Biochemist: A phenylalanine on one strand of dephospho-CoA kinase from Candidatus Jorgensenbacteria faces our 63-residue minibinder. Here are the sequences.

Target: MSASKIVIGLVGEVSSGKGTSAAYLKERYGAGTVRFSNMLRDVLRRLYLPDIRKNLQILSASLRREFGEDIMAKVIAEDARRASSALVAADGVQRPDDIAYLMASGTFFLVALDVEARTRYERIKARGENLDDAIKTWEEFIAQGNEEPEQKIRELMAGANFHVNNNGSIAELHKQLDEIMRTLGVTPLAH

Starting binder: MERRNYTAKILRLIYEQVAFMARLFGLKSEEELRELFRRSLRAAGFSEEEVRRLFERFKREER

Co-folded model of the target and the binder:
């Protein structure tokens, strides 16, 4: 396989718009999309277990314990490499190993989605990605944001090649993504 | 292997990402940074000579 593929890693705190950004890159630029949790969800489906946060966490921890701490990073990088598209959006970058494997698989750029905590809290309350998120208080949300997983995400964001402000409209998000694609020499799909 | 036709701006972004990753993994020597950069550009089809020249250019411009 050619190393000519461009891989865009999306990093951001909870409810920062990573999925929305990946969907736009798919629709506007023909990006293949790979999501960090897709393999876990596939396994849960084959096990006839509910696709909920608890089960994803249990499965992820078990796989890392038995097959190596970097197993998930290897999976997402291989999914990106095997994707047929010249552009791939990798949704869910959370660890340095995720980046290390993606960088070894081709041309990789990291995009951080910057969103204020209040905006992210209001989006979670309105959309309810998980049951626990729908009932979470502001104080609980802030406390969770200070836990180790979120601290690591912020460290990765600090080193991103591009920063997108997603406190505003979806049109403002799309405009910034278009500017990034222009910088990388990626043209949109013809209508 | 075919080389991508990257602009200097894109090549600098690759250098910056590699430098960030080196700091994140605690790699402190220039030799370690050079090797990570080499691997990234060799995967993109750049020659050893091109990699060396680009690394020295970007390292110098970092100052």

Structural biologist: That is the target's Phe109, in a site built from strands, helices and loops. All the structures and binding effects are computed rather than measured, and may be mistaken.

Biochemist: What does Ile10Ala do? That isoleucine, in the binder's first helix, packs against target Phe109 and Leu184.

Structural biologist: Predicted affinity decreases, and no reliable pose emerges. In this setting, alanine probably leaves too much hydrophobic surface uncovered. The starting design remains the incumbent.

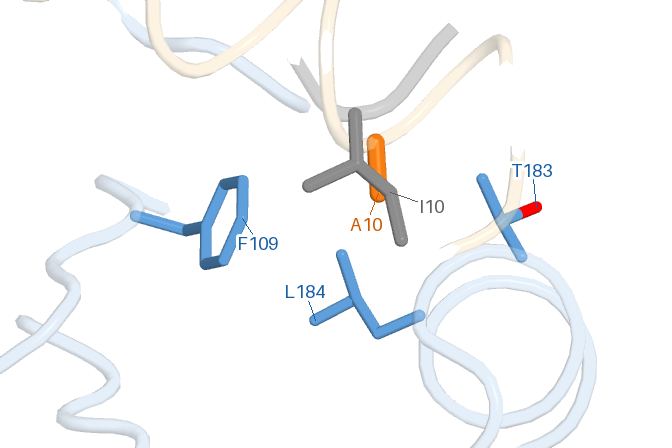
Ile10Ala beside target Phe109, Thr183 and Leu184, with the old side chain gray, the new one orange and target residues blue. Dashes in these pictures mark polar contacts in a single prediction; the text follows the consensus of the predictions, so the two can differ.

Biochemist: And Phe25Met + Ser40Gln? Phe25 rests on target Pro96 and Ala100, while Ser40, in the second helix, only grazes target Met103.

Structural biologist: The pair comes out ahead in the prediction and becomes the incumbent. Met25 keeps the Ala100 contact. Gln40 lies against Met103 and hydrogen-bonds to the target backbone at Met103, Gly106 and Phe108, while its own backbone bonds to Thr107. The longer reach of its amide plausibly helps, though neither mutation is tested alone.

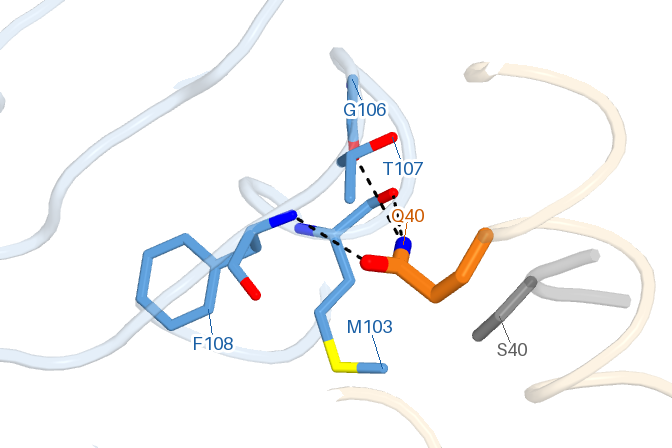
Ser40Gln with target Met103, Gly106, Thr107 and Phe108.

Biochemist: Next is Arg4Ile + Leu13Phe. Arg4, in a loop, hydrogen-bonds to target Ser4 and touches Ile6. Leu13 meets target Phe162 and bonds through its backbone to Asn161.

Structural biologist: This mutant scores far below the incumbent, with no dependable pose. Isoleucine lacks arginine's polar tip, and a ring at 13 may crowd the surface; either could be responsible.

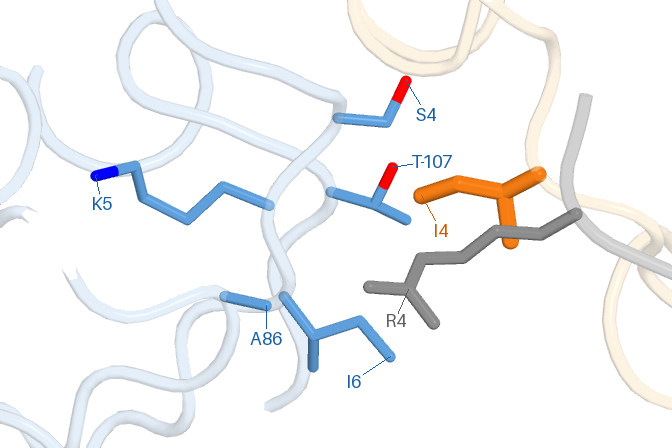
Arg4Ile near target Ser4, Ile6 and Thr107.

Biochemist: What about Ile10Leu + Met21Gln? Ile10 still contacts target Phe109 and Leu184, and Met21, further along the first helix, covers Pro96, Ile99, Ala100 and Met103.

Structural biologist: The calculation disfavors it. Leu10 keeps the same partners, but Gln21 retains only Ile99 and Met103, and binder Gln17 loses a hydrogen bond to the backbone of target Phe108. An amide may suit that greasy patch poorly, although the leucine could also contribute.

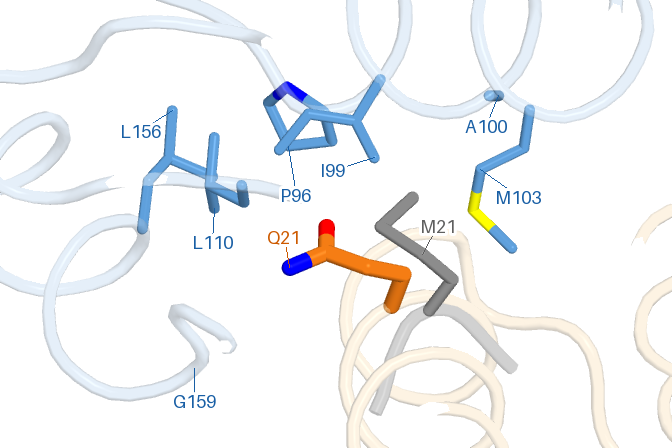
Met21Gln among target Pro96, Ile99, Ala100 and Met103.

Biochemist: Take Leu13Met, where the leucine sits against target Phe162 with its backbone bonded to Asn161.

Structural biologist: Predicted affinity increases greatly, giving a new incumbent. Met13 lies across both Asn161 and Phe162, binder Gln17 gains a hydrogen bond to Asn161, and binder Tyr6 moves from target Thr107 to Phe109. A flexible, unbranched chain probably follows this surface more easily.

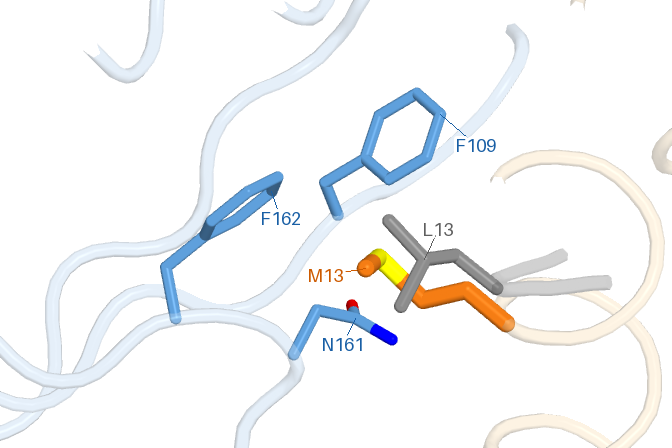
Leu13Met beside target Phe109, Asn161 and Phe162.

Biochemist: How does Gln40Phe fare? The glutamine touches target Met103 and hydrogen-bonds to the backbone there and at Phe108.

Structural biologist: It comes out far behind in the prediction, and its placement is uncertain. A phenyl ring offers those backbone groups no comparable hydrogen bonds and may be too bulky.

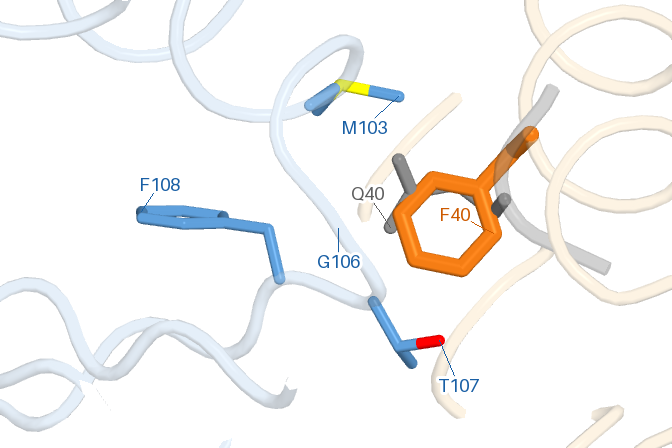
Gln40Phe with target Met103, Gly106, Thr107 and Phe108.

Biochemist: Consider Glu2Lys + Ile10Tyr + Ala44Gln. Glu2 brushes target Ser4, Ile10 contacts Phe109, Thr183 and Leu184, and the backbone of Ala44, in the second helix, bonds to Thr107.

Structural biologist: The calculation strongly disfavors the combination and gives no trustworthy pose. It reverses a charge and enlarges two side chains, so the cause cannot be assigned from this mutant.

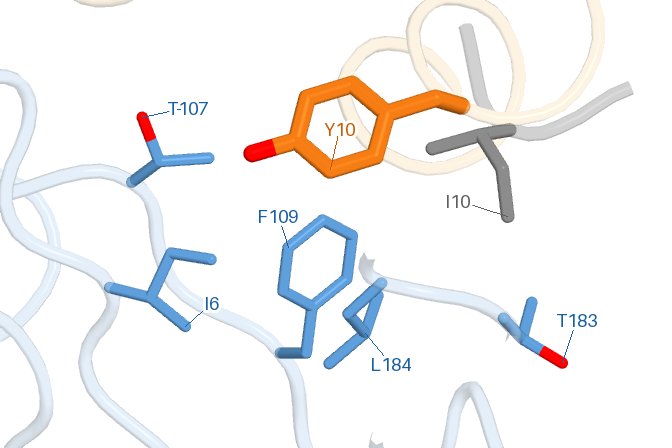
Ile10Tyr near target Phe109, Thr183 and Leu184.

Biochemist: And Ala44Gln alone, at that backbone contact with target Thr107?

Structural biologist: Predicted affinity decreases sharply. Gln44 touches and hydrogen-bonds to Thr107, but binder Gln40 loses its bonds to Thr107 and Phe108, and Tyr6 leaves Phe109. The larger residue seems to disturb its neighbors, which might also explain the previous result.

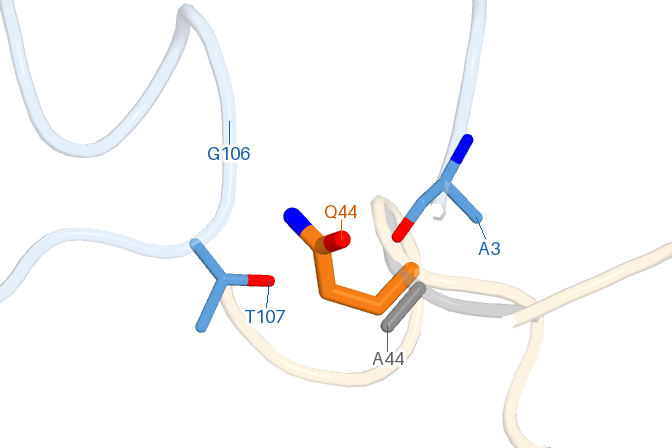
Ala44Gln near target Gly106 and Thr107, with the old binder laid onto the new pose.

Biochemist: Now Leu24Phe. This first-helix leucine leans on target Glu155.

Structural biologist: It scores below the incumbent. The ring reaches Pro96 and Leu156 as well as Glu155, so the contacts alone do not explain the drop.

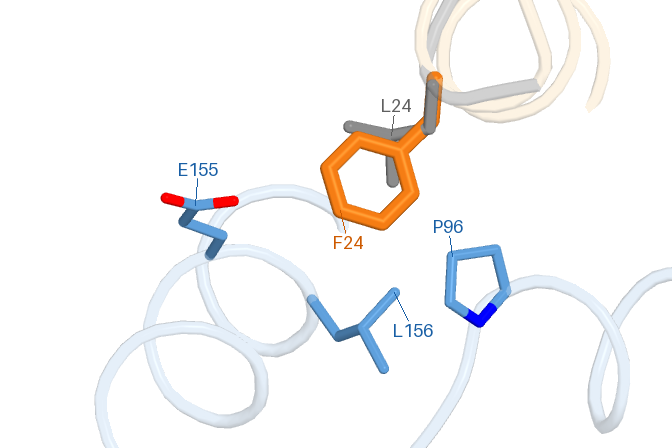
Leu24Phe with target Pro96, Glu155 and Leu156.

Biochemist: What happens with Tyr6Phe, in the loop before the first helix? The tyrosine packs against target Phe109.

Structural biologist: The calculation favors it, and it takes over as incumbent. Phe6 contacts target Ile6 and Thr107 along with Phe109. Without the hydroxyl, the ring probably settles more easily into these largely nonpolar surroundings.

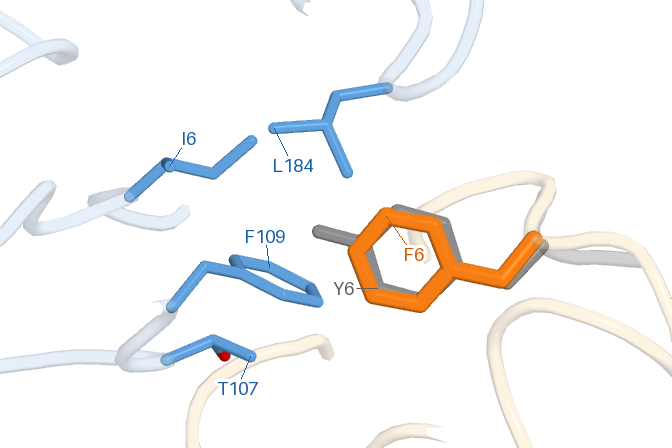
Tyr6Phe among target Ile6, Thr107, Phe109 and Leu184.

Biochemist: Then Gln17Gly + Val18Ser, in the middle of the first helix. Gln17 touches target Phe108 and hydrogen-bonds to Asn161; Val18 hardly reaches Met103.

Structural biologist: This mutant comes out ahead in the prediction, so both mutations carry forward. Gly17 only skims Asn161, and Ser18 stays marginal at Met103. The contacts leave the gain unexplained, though smaller residues might relieve crowding.

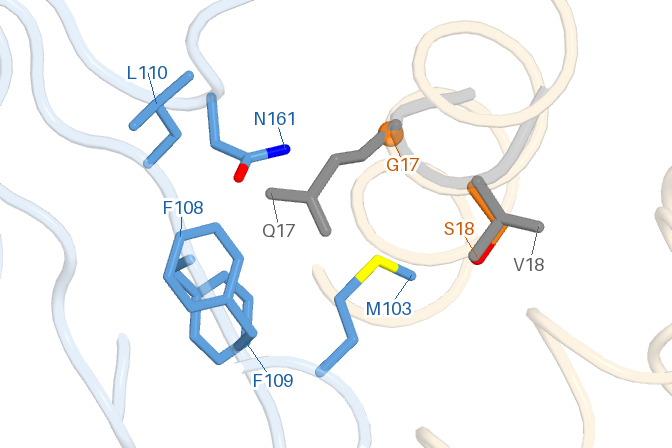
Gln17Gly + Val18Ser near target Met103, Phe108 and Asn161.

Biochemist: And Met25Ile, where the methionine rests on target Ala100?

Structural biologist: It scores far below the incumbent. Ile25 touches Pro96, Ala100 and Met103, but the binder shifts and its Arg4 loses its hydrogen bonds to target Ser4. Branching close to the backbone may force the helix to sit differently.

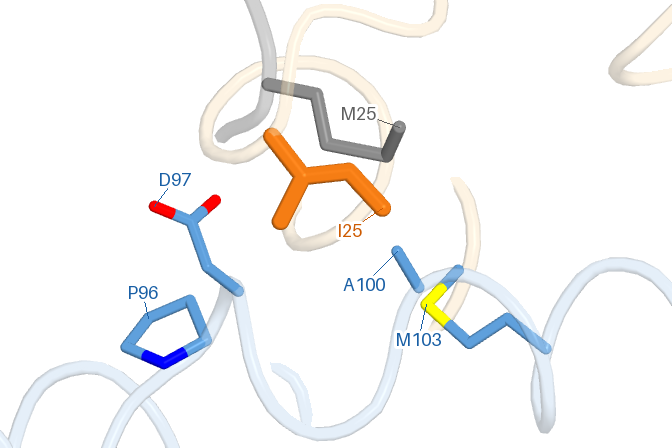
Met25Ile beside target Pro96, Ala100 and Met103.

Biochemist: What of Ile10Ala + Met21Ala + Phe46Tyr? Ile10 meets target Phe109, Thr183 and Leu184, and Met21 meets Pro96, Ile99 and Met103. Phe46, in a loop, has no consistent target partner.

Structural biologist: Predicted affinity increases, and this becomes the incumbent. Ala10 makes only glancing contact, Ala21 keeps Met103, and Tyr46 still has no regular partner. Binder Lys9 now reaches target Thr183, and Leu24 reaches Leu156, perhaps because the helix settles differently. No single mutation can take the credit. Ile10Ala alone was disfavored in the starting design, so its effect may depend on its surroundings.

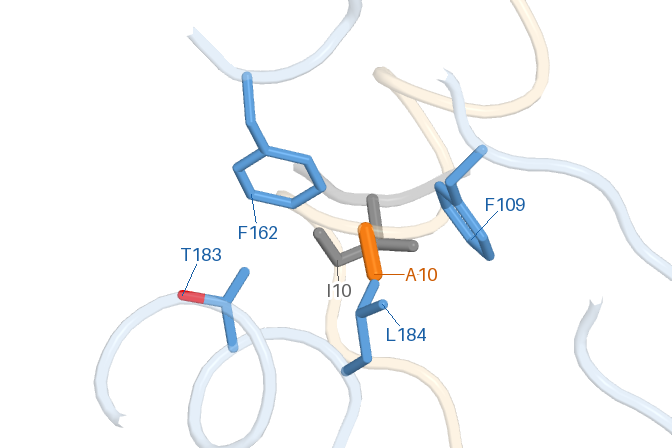
Ile10Ala with target Phe109, Phe162, Thr183 and Leu184.

Biochemist: How about Phe20Ile? That first-helix ring lies over target Leu156 and Gly159.

Structural biologist: The mutant falls behind in the prediction. Ile20 keeps only Gly159, and binder Met13 loses its packing against target Phe109 and Asn161. A broad ring probably covers the flat spot at the glycine while still reaching Leu156.

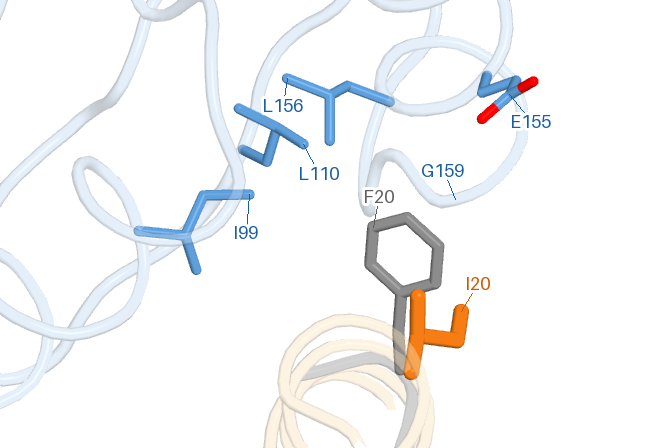
Phe20Ile near target Leu156 and Gly159.

Biochemist: And Met13Glu? The methionine contacts target Phe109, Asn161 and Phe162, with a backbone bond to Asn161.

Structural biologist: Predicted affinity is about unchanged, so the incumbent stays. Glu13 keeps those contacts and adds a hydrogen bond to Asn161, which may offset the cost of placing a charge beside aromatic rings.

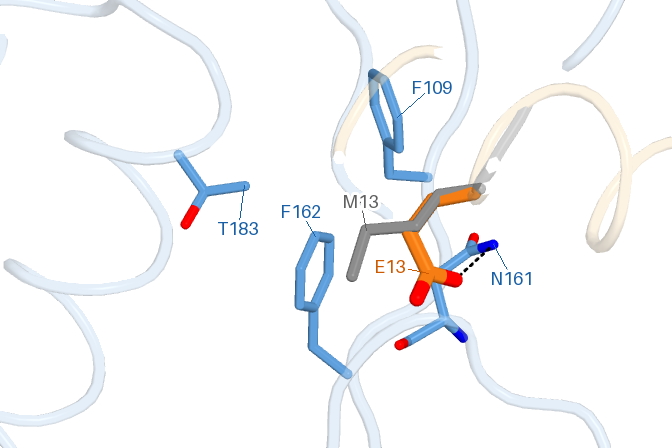
Met13Glu beside target Phe109, Asn161 and Phe162.

Biochemist: Which design is best overall?

Structural biologist: The one carrying Tyr6Phe + Ile10Ala + Leu13Met + Gln17Gly + Val18Ser + Met21Ala + Phe25Met + Ser40Gln + Phe46Tyr. It scores far above the start, with a confidently predicted interface.

Its sequence: MERRNFTAKALRMIYEGSAFAARLMGLKSEEELRELFRRQLRAAGYSEEEVRRLFERFKREER

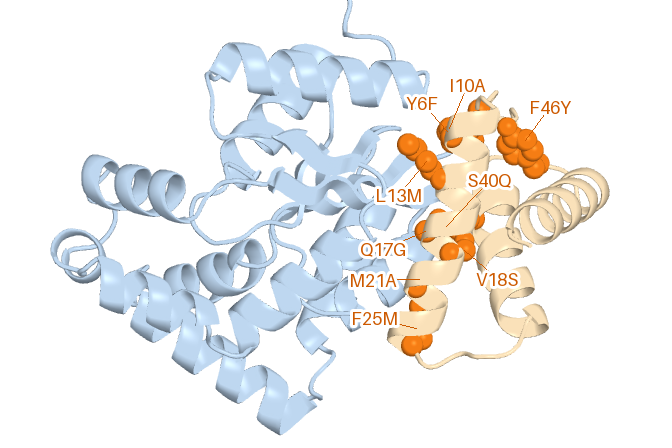
The final complex, with the target pale blue, the binder pale orange and side chains that differ from the start as orange spheres.

Biochemist: So what does this target want from a binder?

Structural biologist: Around target Phe109, the predictions favor a nonpolar ring at binder position 6 and a long, unbranched chain at 13, either methionine or glutamate, with binder Ile14 packing alongside. Along the target's helices, they favor an aromatic ring at 20 over Leu156 and Gly159, leucine at 24, and flexible methionine at 25 against Ala100. The modelled polar anchors are binder Gln40, bonding to the target backbone at Met103, Gly106 and Phe108, and binder Arg4 at target Ser4. Small residues at 10, 17, 18 and 21 are favored only in the combinations tried. The predictions argue against phenylalanine at 24 or 40, isoleucine at 20 or 25, and glutamine in place of the small Ala44, even where the substitute makes new contacts.